The target is the plasmid replication protein RepL domain-containing protein from Clostridium perfringens.

Target sequence: MDKNIKLSREELHVINRNIKSVQMKFRAISVFEFIKCEIIKNNGILKMTIKDINDLYKDKYYKFSYSVMRRIIDELIKLNLIKVIICENKRAFCLGKYN

Starting nanobody binder, numbered sequentially rather than by an antibody scheme: QVQLVESGGGLVQAGGSLRLSCAASGRNISTYIMGWYRQAPGKQRELVAAIIYDIVTYYGDFVKGRFTISRGNAKNTVYLQMNSLSVEDTAVYYCAAAEDYSVWRIFKGPEGFDYWGQGTQVTVSS

Co-folded model of the target and the binder:
Amino acid sequence: MDKNIKLSREELHVINRNIKSVQMKFRAISVFEFIKCEIIKNNGILKMTIKDINDLYKDKYYKFSYSVMRRIIDELIKLNLIKVIICENKRAFCLGKYN
Amino acid sequence: QVQLVESGGGLVQAGGSLRLSCAASGRNISTYIMGWYRQAPGKQRELVAAIIYDIVTYYGDFVKGRFTISRGNAKNTVYLQMNSLSVEDTAVYYCAAAEDYSVWRIFKGPEGFDYWGQGTQVTVSS
Repeated sequence: MDKNIKLSREELHVINRNIKSVQMKFRAISVFEFIKCEIIKNNGILKMTIKDINDLYKDKYYKFSYSVMRRIIDELIKLNLIKVIICENKRAFCLGKYN
Repeated sequence: QVQLVESGGGLVQAGGSLRLSCAASGRNISTYIMGWYRQAPGKQRELVAAIIYDIVTYYGDFVKGRFTISRGNAKNTVYLQMNSLSVEDTAVYYCAAAEDYSVWRIFKGPEGFDYWGQGTQVTVSS
């Protein structure tokens, strides 16, 4: 499997139209690419907390504070790029509208 | 294997405009991250602009508002429209491409890009 999963044109359009800050736009693209890759690696369901996601993300890319990472993930959820589901009585993430 | 060839450079008076072109051959670059870098004598290469597909653009702080990156995927070409040029814009301008699509390639600096053109000189006179 390619280790860098790319966003579709539709996903990029959603981010570009709805996030105006250039900094936040690129943060959203980068974090979504990472989460999308992790969801795919885990057969469609990512059983990680936001803290777990941030810890894994910072080991590879950039260290955000928890509040910054949460804000980014909340934007992705708001835009229906990822969804929160309940799996085994715990929160998990799956791909949203475009999958 | 991708070959990039820049054109459109030259001598221009301050306040003037130039349009740079970057033609790609060898492969379809529609999914690549494309960028323009510049290098003035004695300085390091610095990012001017980058584009993902024809959708998401990024500009260096020094060029915001004056330059526009665009892309014609049907022509396999990337453009840089440069307006309101000043002497400080004098440099060799390079086209660059990143094959393994990841936005972090833009923020790695020049080493994030896999393919480079030979450059085109832009000289702005007062």

All structures and binding effects described here are computed estimates, and none has been tested by experiment.

Is the binder predicted to hold the target more tightly with Val103Leu and Ile106Tyr? No; predicted binding is weaker. In the starting binder's CDR3, Val103 rests against target Phe26, Ile29 and Ser30, and Ile106 also meets Phe26. Both replacements are larger and may crowd this helix, but the candidate cannot be placed reliably on the target. The starting design remains the parent sequence, which changes only when a candidate improves on it.

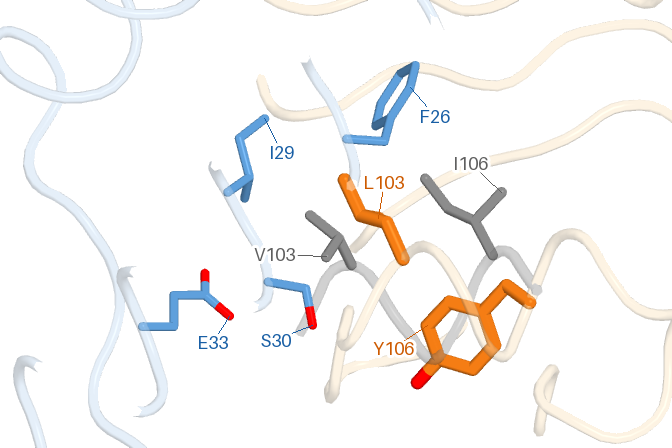
Val103Leu and Ile106Tyr beside target Phe26, Ile29 and Ser30, with old side chains gray, new ones orange and target residues blue. In every panel, a dashed line is a polar contact in that particular model; only those that persist from model to model count as bonds in the text.

How does predicted affinity change with Ile52Val and Asp54Val? It falls. In the parent's CDR2, Ile52 touches target Phe26 and Asp54 forms a salt bridge with target Arg9. The valines shorten one side chain and remove the charge of the other. Either loss could matter, and the model offers no dependable binding arrangement to tell them apart.

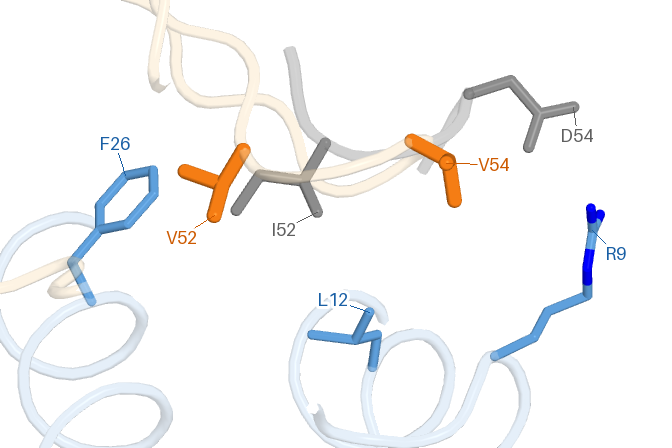
Ile52Val and Asp54Val with target Arg9, Leu12 and Phe26.

Is the binder improved by Ile55His and Val103Trp? It appears not; modeled binding worsens. Binder Ile55 lies against target Arg9, Leu12, His13 and Asn16, while Val103 sits on the helix bearing target Phe26. A polar histidine may suit the first site poorly and a bulky tryptophan may overfill the second, though the candidate's own contacts are uncertain.

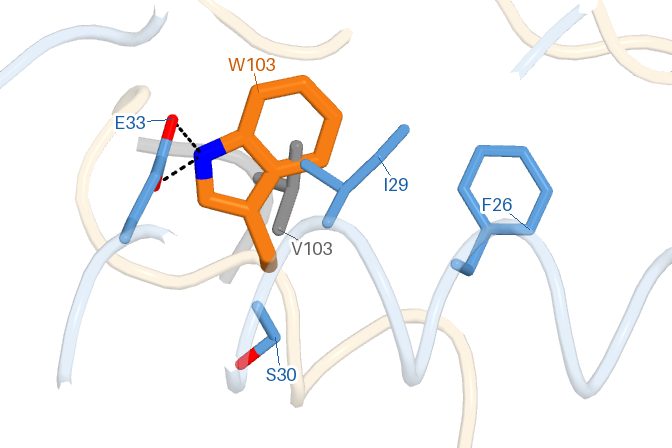
Val103Trp with target Phe26, Ile29, Ser30 and Glu33.

If the Thr57Ser candidate were made, would it lose grip on the target? No, its grip is expected to stay about the same. This CDR2 residue only grazes target Phe26 as either threonine or serine, so the lost methyl group probably contributes little. The mutation is not kept.

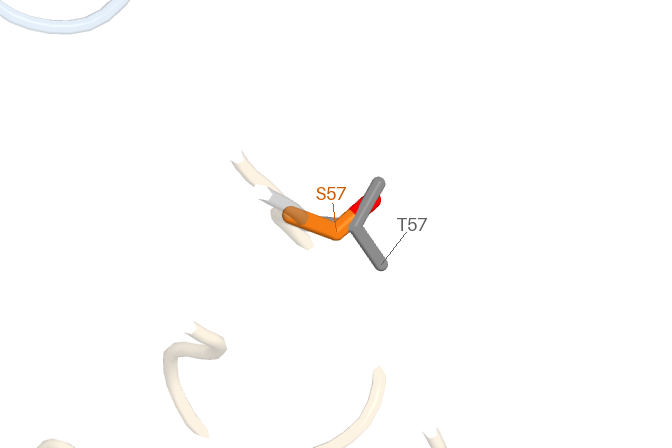
Thr57Ser, with no target residue near enough to draw.

How do Asp54Tyr and Tyr101Ala look for binding? Poor; predicted binding deteriorates. Binder Asp54 gives up the charge that pairs with target Arg9. In CDR3, alanine replaces a tyrosine that leans on target Lys6 and hydrogen-bonds to target Glu33. No convincing complex emerges, and the cost cannot be assigned to either mutation alone.

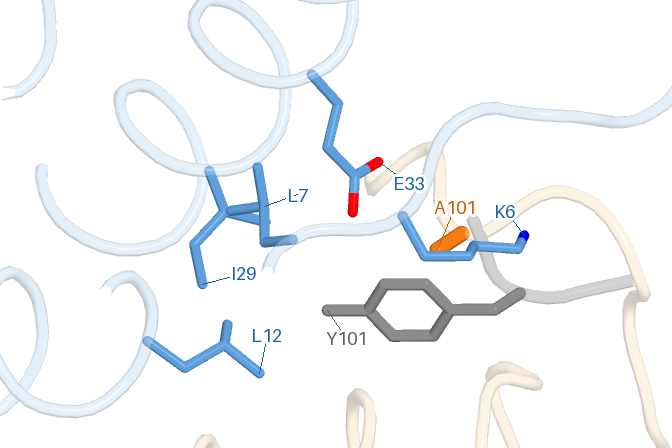
Tyr101Ala with target Lys6, Leu7, Ile29 and Glu33.

Does a candidate with Ile52Gly and Ile55Gln bind more tightly than the parent sequence? No; it is predicted to bind far more weakly. The parent's isoleucines cover target Phe26 and the helix face from Arg9 to Asn16. Glycine removes a side chain and adds flexibility, while glutamine substitutes a polar amide for hydrocarbon. Lost hydrophobic packing is a plausible cause, although the candidate's placement is unresolved.

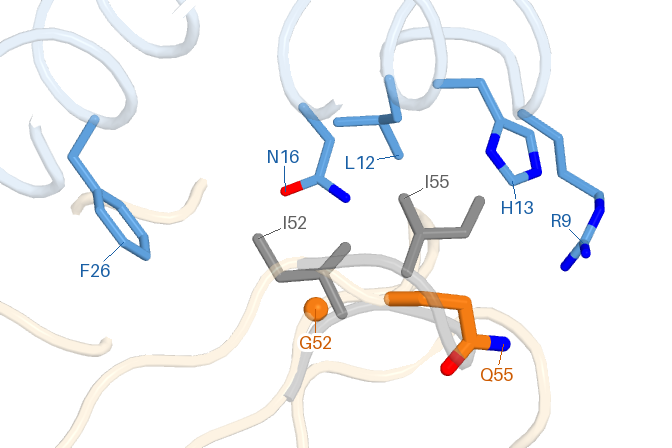
Ile52Gly and Ile55Gln laid onto the parent's pose, near target Arg9, Leu12, Asn16 and Phe26.

What happens to predicted affinity with Asp100Ser? It holds steady. Asp100 in CDR3 hydrogen-bonds to target Asn4, whereas serine only brushes target Lys6 and Glu33. That bond seems dispensable, perhaps because water can satisfy the same groups. The parent sequence keeps Asp100.

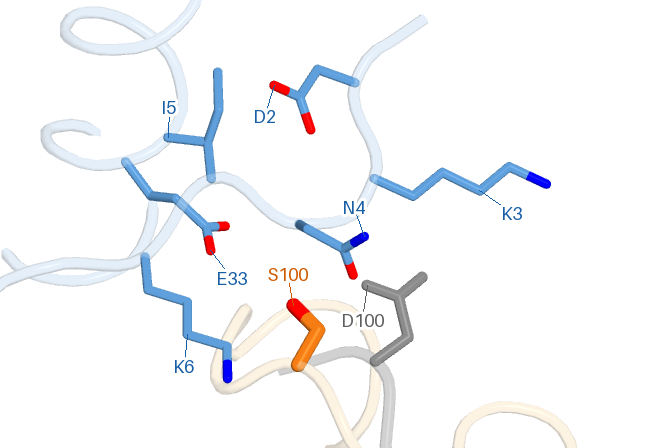
Asp100Ser with target Asn4, Lys6 and Glu33.

Do Val56Gln and Asp100His improve the binder? Apparently not; computed binding worsens, with no trustworthy pose. Val56 in CDR2 nestles among target Leu12, Asn16, Lys25, Phe26 and Ile29, a largely nonpolar site where a longer, polar glutamine would probably fit badly. Binder position 100 tolerates serine, but that does not clear histidine of a share in the loss.

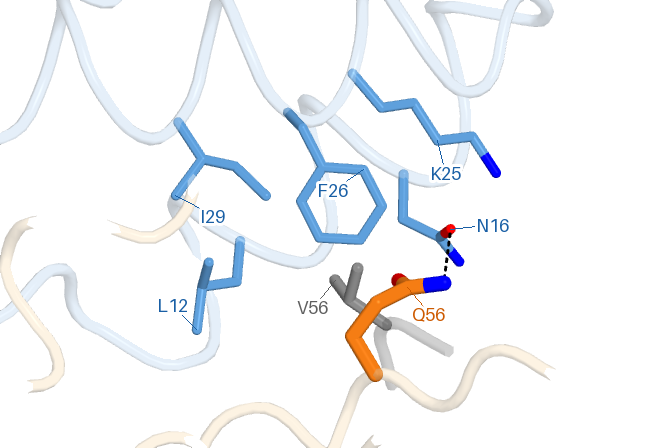
Val56Gln among target Leu12, Asn16, Lys25, Phe26 and Ile29.

Would the binder lose grip with Val56Tyr and Trp104Met? Yes, its predicted grip would loosen. Tyrosine may be too large for the niche that binder Val56 occupies, and methionine removes the CDR3 aromatic ring that lies against target Tyr61. Both explanations rest on the parent's structure, since the candidate has no well-defined position on the target.

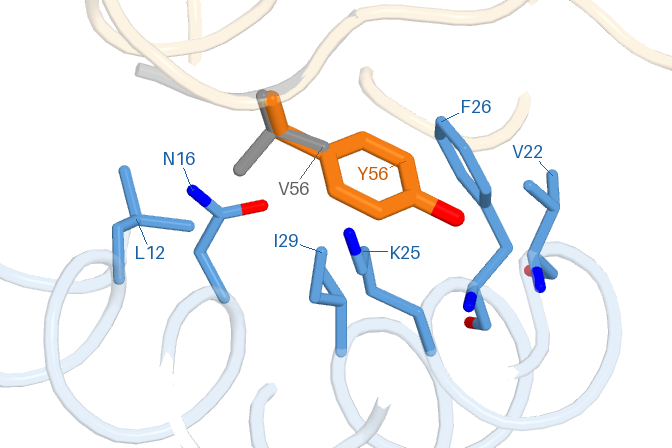
Val56Tyr laid onto the parent's pose, near target Leu12, Asn16, Phe26 and Ile29.

How does Trp104Tyr look for binding? Promising: predicted binding improves. Where tryptophan meets target Tyr61, the tyrosine lies against target Tyr62 and hydrogen-bonds to target Arg27. A smaller ring with a hydroxyl tip seems well matched to this mix of aromatic and polar partners.

Elsewhere, binder Thr31 reaches target Lys6, Glu99 gains a backbone hydrogen bond to the same lysine, and Tyr101 picks up target Leu7, while Val103 loses touch with target Ile29. This candidate becomes the parent sequence.

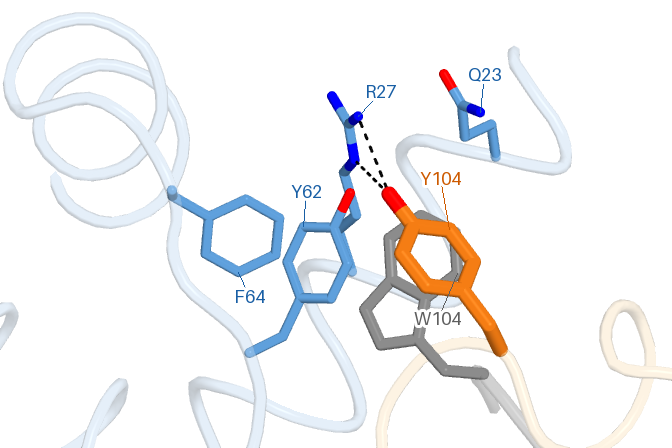
Trp104Tyr with target Arg27, Tyr62 and Phe64, the old binder laid onto the new pose.

Do Thr31Asn and Tyr101Leu give tighter binding than the new parent sequence? No; modeled binding is weaker. Binder Tyr101 spans target Lys6, Leu7, Ile29 and Glu33 and makes a backbone hydrogen bond to Ser30, but leucine retains only Glu33. In CDR1, Asn31 scarcely reaches target Lys6, against which threonine rests. Binder Val103 also loses its backbone bond to target Ser30, and Ile106 leaves target Phe26. This thinner interface probably accounts for the decline.

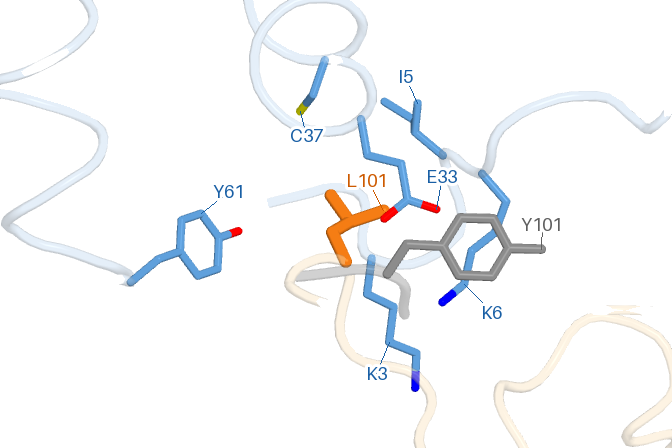
Tyr101Leu with target Lys6, Glu33 and Tyr61, the old binder laid onto the new pose.

What change in predicted affinity results from Tyr101Leu alone? It drops. Leucine again keeps only the contact with target Glu33, the binder shifts, and its Val103 loses the backbone bond to target Ser30. The mutation is therefore harmful in this parent even without Thr31Asn, likely because leucine cannot cover the surface that the tyrosine ring does.

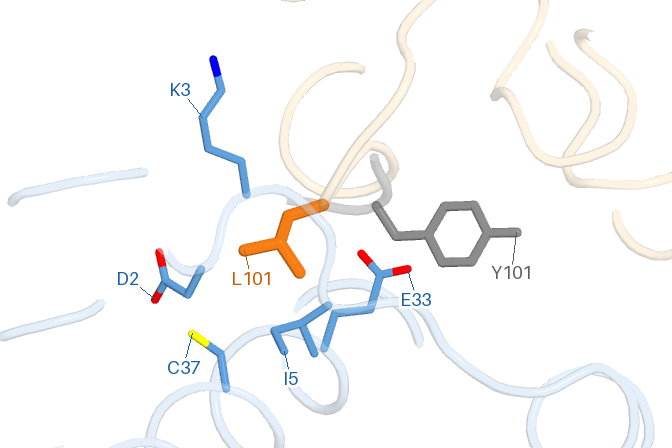
Tyr101Leu with target Lys3, Ile5 and Glu33, the old binder laid onto the new pose.

Is the binder improved by Ile33Gln? It appears not; predicted binding worsens sharply, and no reliable complex is found. Binder Ile33 in CDR1 has no consistent contact with the target, so contacts do not explain the result. It may help support the binding loops from within the nanobody.

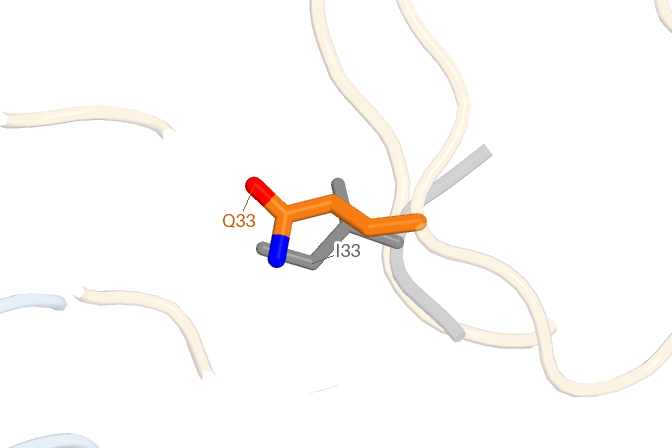
Ile33Gln, with no target residue close enough to show.

If the candidate with Tyr53Asn and Asp100Glu were made, would it lose grip? Yes, its grip is expected to loosen greatly. Tyr53 in CDR2 lies over target Arg9 and Leu12 and hydrogen-bonds to the backbone of target Leu7, and asparagine may be too short to do the same. Binder Asp100 only skims target Lys6 and Glu33, but a longer acid could be repelled by Glu33. The candidate's pose is too uncertain to check either idea.

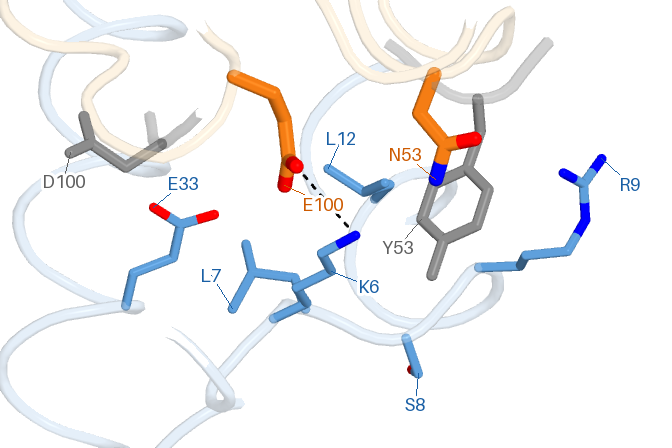
Tyr53Asn and Asp100Glu with target Lys6, Leu7, Arg9, Leu12 and Glu33.

How do Tyr53Glu and Tyr101Leu look together? Promising: computed binding improves. Binder Glu53 gives up the hydrogen bond to target Leu7 but forms a salt bridge with Arg9 and still touches Leu12. Binder Leu101 makes only glancing contact with target Asn4 and Glu33, and Val103 again loses its backbone bond to target Ser30.

Because Tyr101Leu alone is unfavorable, the gain points to Glu53, which plausibly joins Asp54 in complementing the target arginine's charge. Both mutations enter the parent sequence.

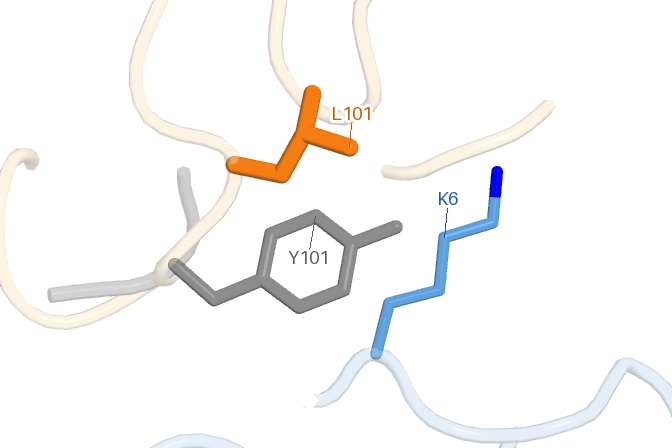
Tyr101Leu with target Lys6, the old binder laid onto the new pose.

Does a candidate with Val103Ala and Ile106Leu bind more tightly than this parent? Yes, it is predicted to. Binder Val103 touches target Ile29 and Ser30, whereas alanine meets target Tyr61. Leu106 preserves the contact with target Phe26, and binder Tyr104 gains a backbone hydrogen bond to target Ser30. A smaller residue at 103 may let CDR3 settle closer to the helix, consistent with the losses in candidates carrying leucine or tryptophan there. Neither mutation is tested alone, and both are carried forward.

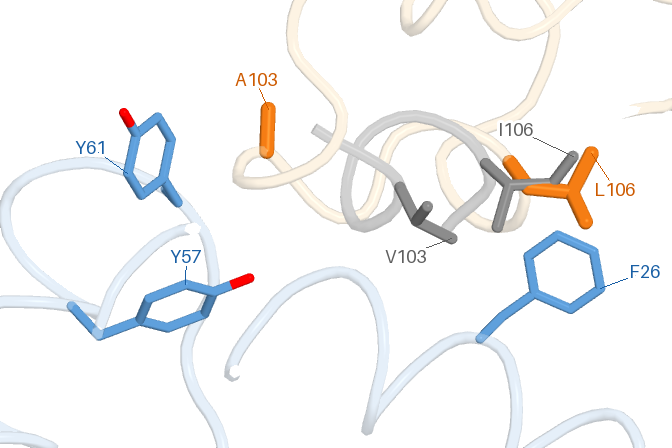
Val103Ala and Ile106Leu with target Phe26, Tyr57 and Tyr61, the old binder laid onto the new pose.

How does predicted affinity respond to Leu101Phe? It falls steeply. In the current parent, Leu101 fits against target Ile29 and Glu33 and makes backbone hydrogen bonds to Ser30 and Glu33. Phenylalanine instead touches target Glu33 and Tyr61 without those bonds, and the binder shifts.

Binder Ser102 loses its hydrogen bond to the backbone of target Phe34, and Asp100 loses its bond to target Tyr61. New contacts from binder Tyr32 to target Lys6, Leu7 and Glu33 evidently do not compensate, nor does moving Asp100 away from that glutamate's like charge. Although tyrosine does better than leucine in an earlier parent, the loop as now seated seems to accommodate a ring poorly.

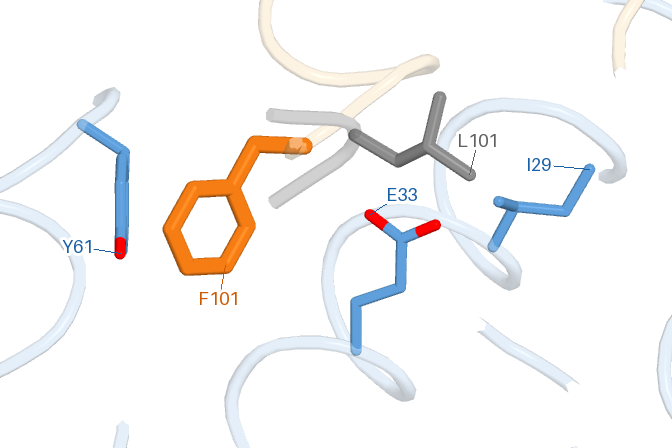
Leu101Phe with target Ile29, Glu33 and Tyr61.

Is the binder improved by Asp54Tyr and Glu99Asp? It appears not; modeled binding is far worse. Binder Tyr54 still touches target Arg9 but cannot form the salt bridge. Glu99 in CDR3 pairs with target Lys6, whereas the shorter aspartate merely grazes target Lys3. Hydrogen bonds from binder Ile55 to target Asn16 and from Asp100 to target Tyr61 also disappear. These losses probably outweigh the new packing of binder Tyr32 on target Lys6 and Tyr104 on target Tyr61.

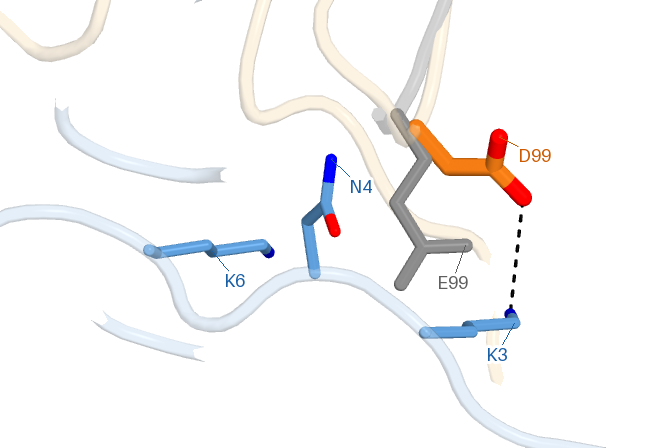
Glu99Asp with target Lys3, Asn4 and Lys6.

Would Ile52Glu and Ile55Ala loosen the binder's grip? Yes, by a large predicted margin, leaving no credible pose. Binder Ile52 now sits against target Leu12, Phe26 and Ile29, where burying a charge would likely be costly. Alanine at 55 removes most of the side chain that covers target Arg9, Leu12, His13 and Asn16. Either or both could be responsible, and neither is kept.

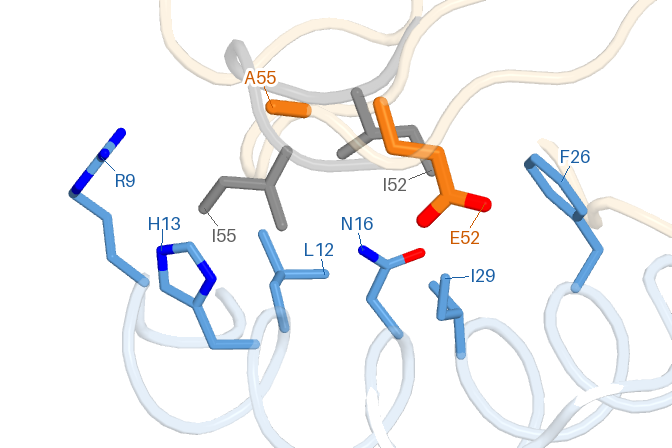
Ile52Glu and Ile55Ala laid onto the parent's pose, near target Leu12, His13, Phe26 and Ile29.

The best design overall carries Tyr53Glu, Tyr101Leu, Val103Ala, Trp104Tyr and Ile106Leu, and is predicted to bind far better than the starting nanobody, with a confidently modeled interface.

Final sequence: QVQLVESGGGLVQAGGSLRLSCAASGRNISTYIMGWYRQAPGKQRELVAAIIEDIVTYYGDFVKGRFTISRGNAKNTVYLQMNSLSVEDTAVYYCAAAEDLSAYRLFKGPEGFDYWGQGTQVTVSS

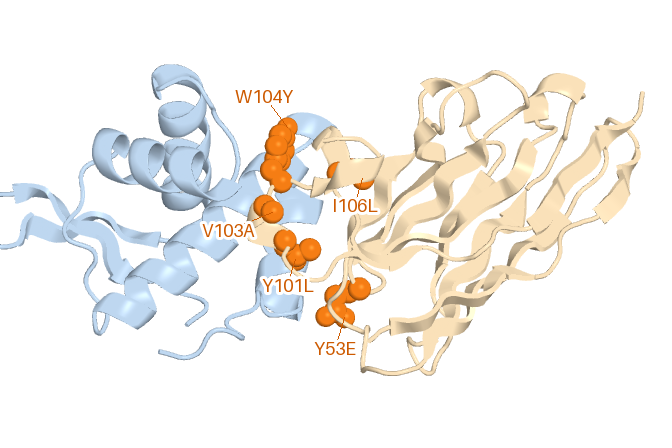
The whole final complex, with the target pale blue, the binder pale orange and side chains that differ from the start as orange spheres.

The predictions favor a binder that covers the target's hydrophobic patch of Leu12, Phe26 and Ile29. In CDR2, aliphatic Ile52, Ile55 and Val56 do much of this, while binder Tyr58, Leu106 and Phe107 gather around target Phe26. Beside the patch, they favor acids that reach the target's positive charges: Glu53 and Asp54 for Arg9, and Glu99 for Lys6.

In CDR3, the favored combination is Leu101, a small Ala103 and Tyr104, with hydrogen bonds from the loop's backbone, including Ser102, to target Ser30 and Glu33. Tyr104 offers a ring to target Phe26, Tyr62 and Phe64 and a hydrogen bond to Arg27. Binder positions 57 and 100 tolerate serine, at least in the starting design.

The predictions argue against candidates that make the CDR2 hydrophobic cluster polar or much different in size, break the salt bridges, enlarge position 103, or put glutamine at binder position 33. Position 101 depends on its surroundings: leucine is initially a liability relative to tyrosine, yet is strongly favored over phenylalanine in the final loop.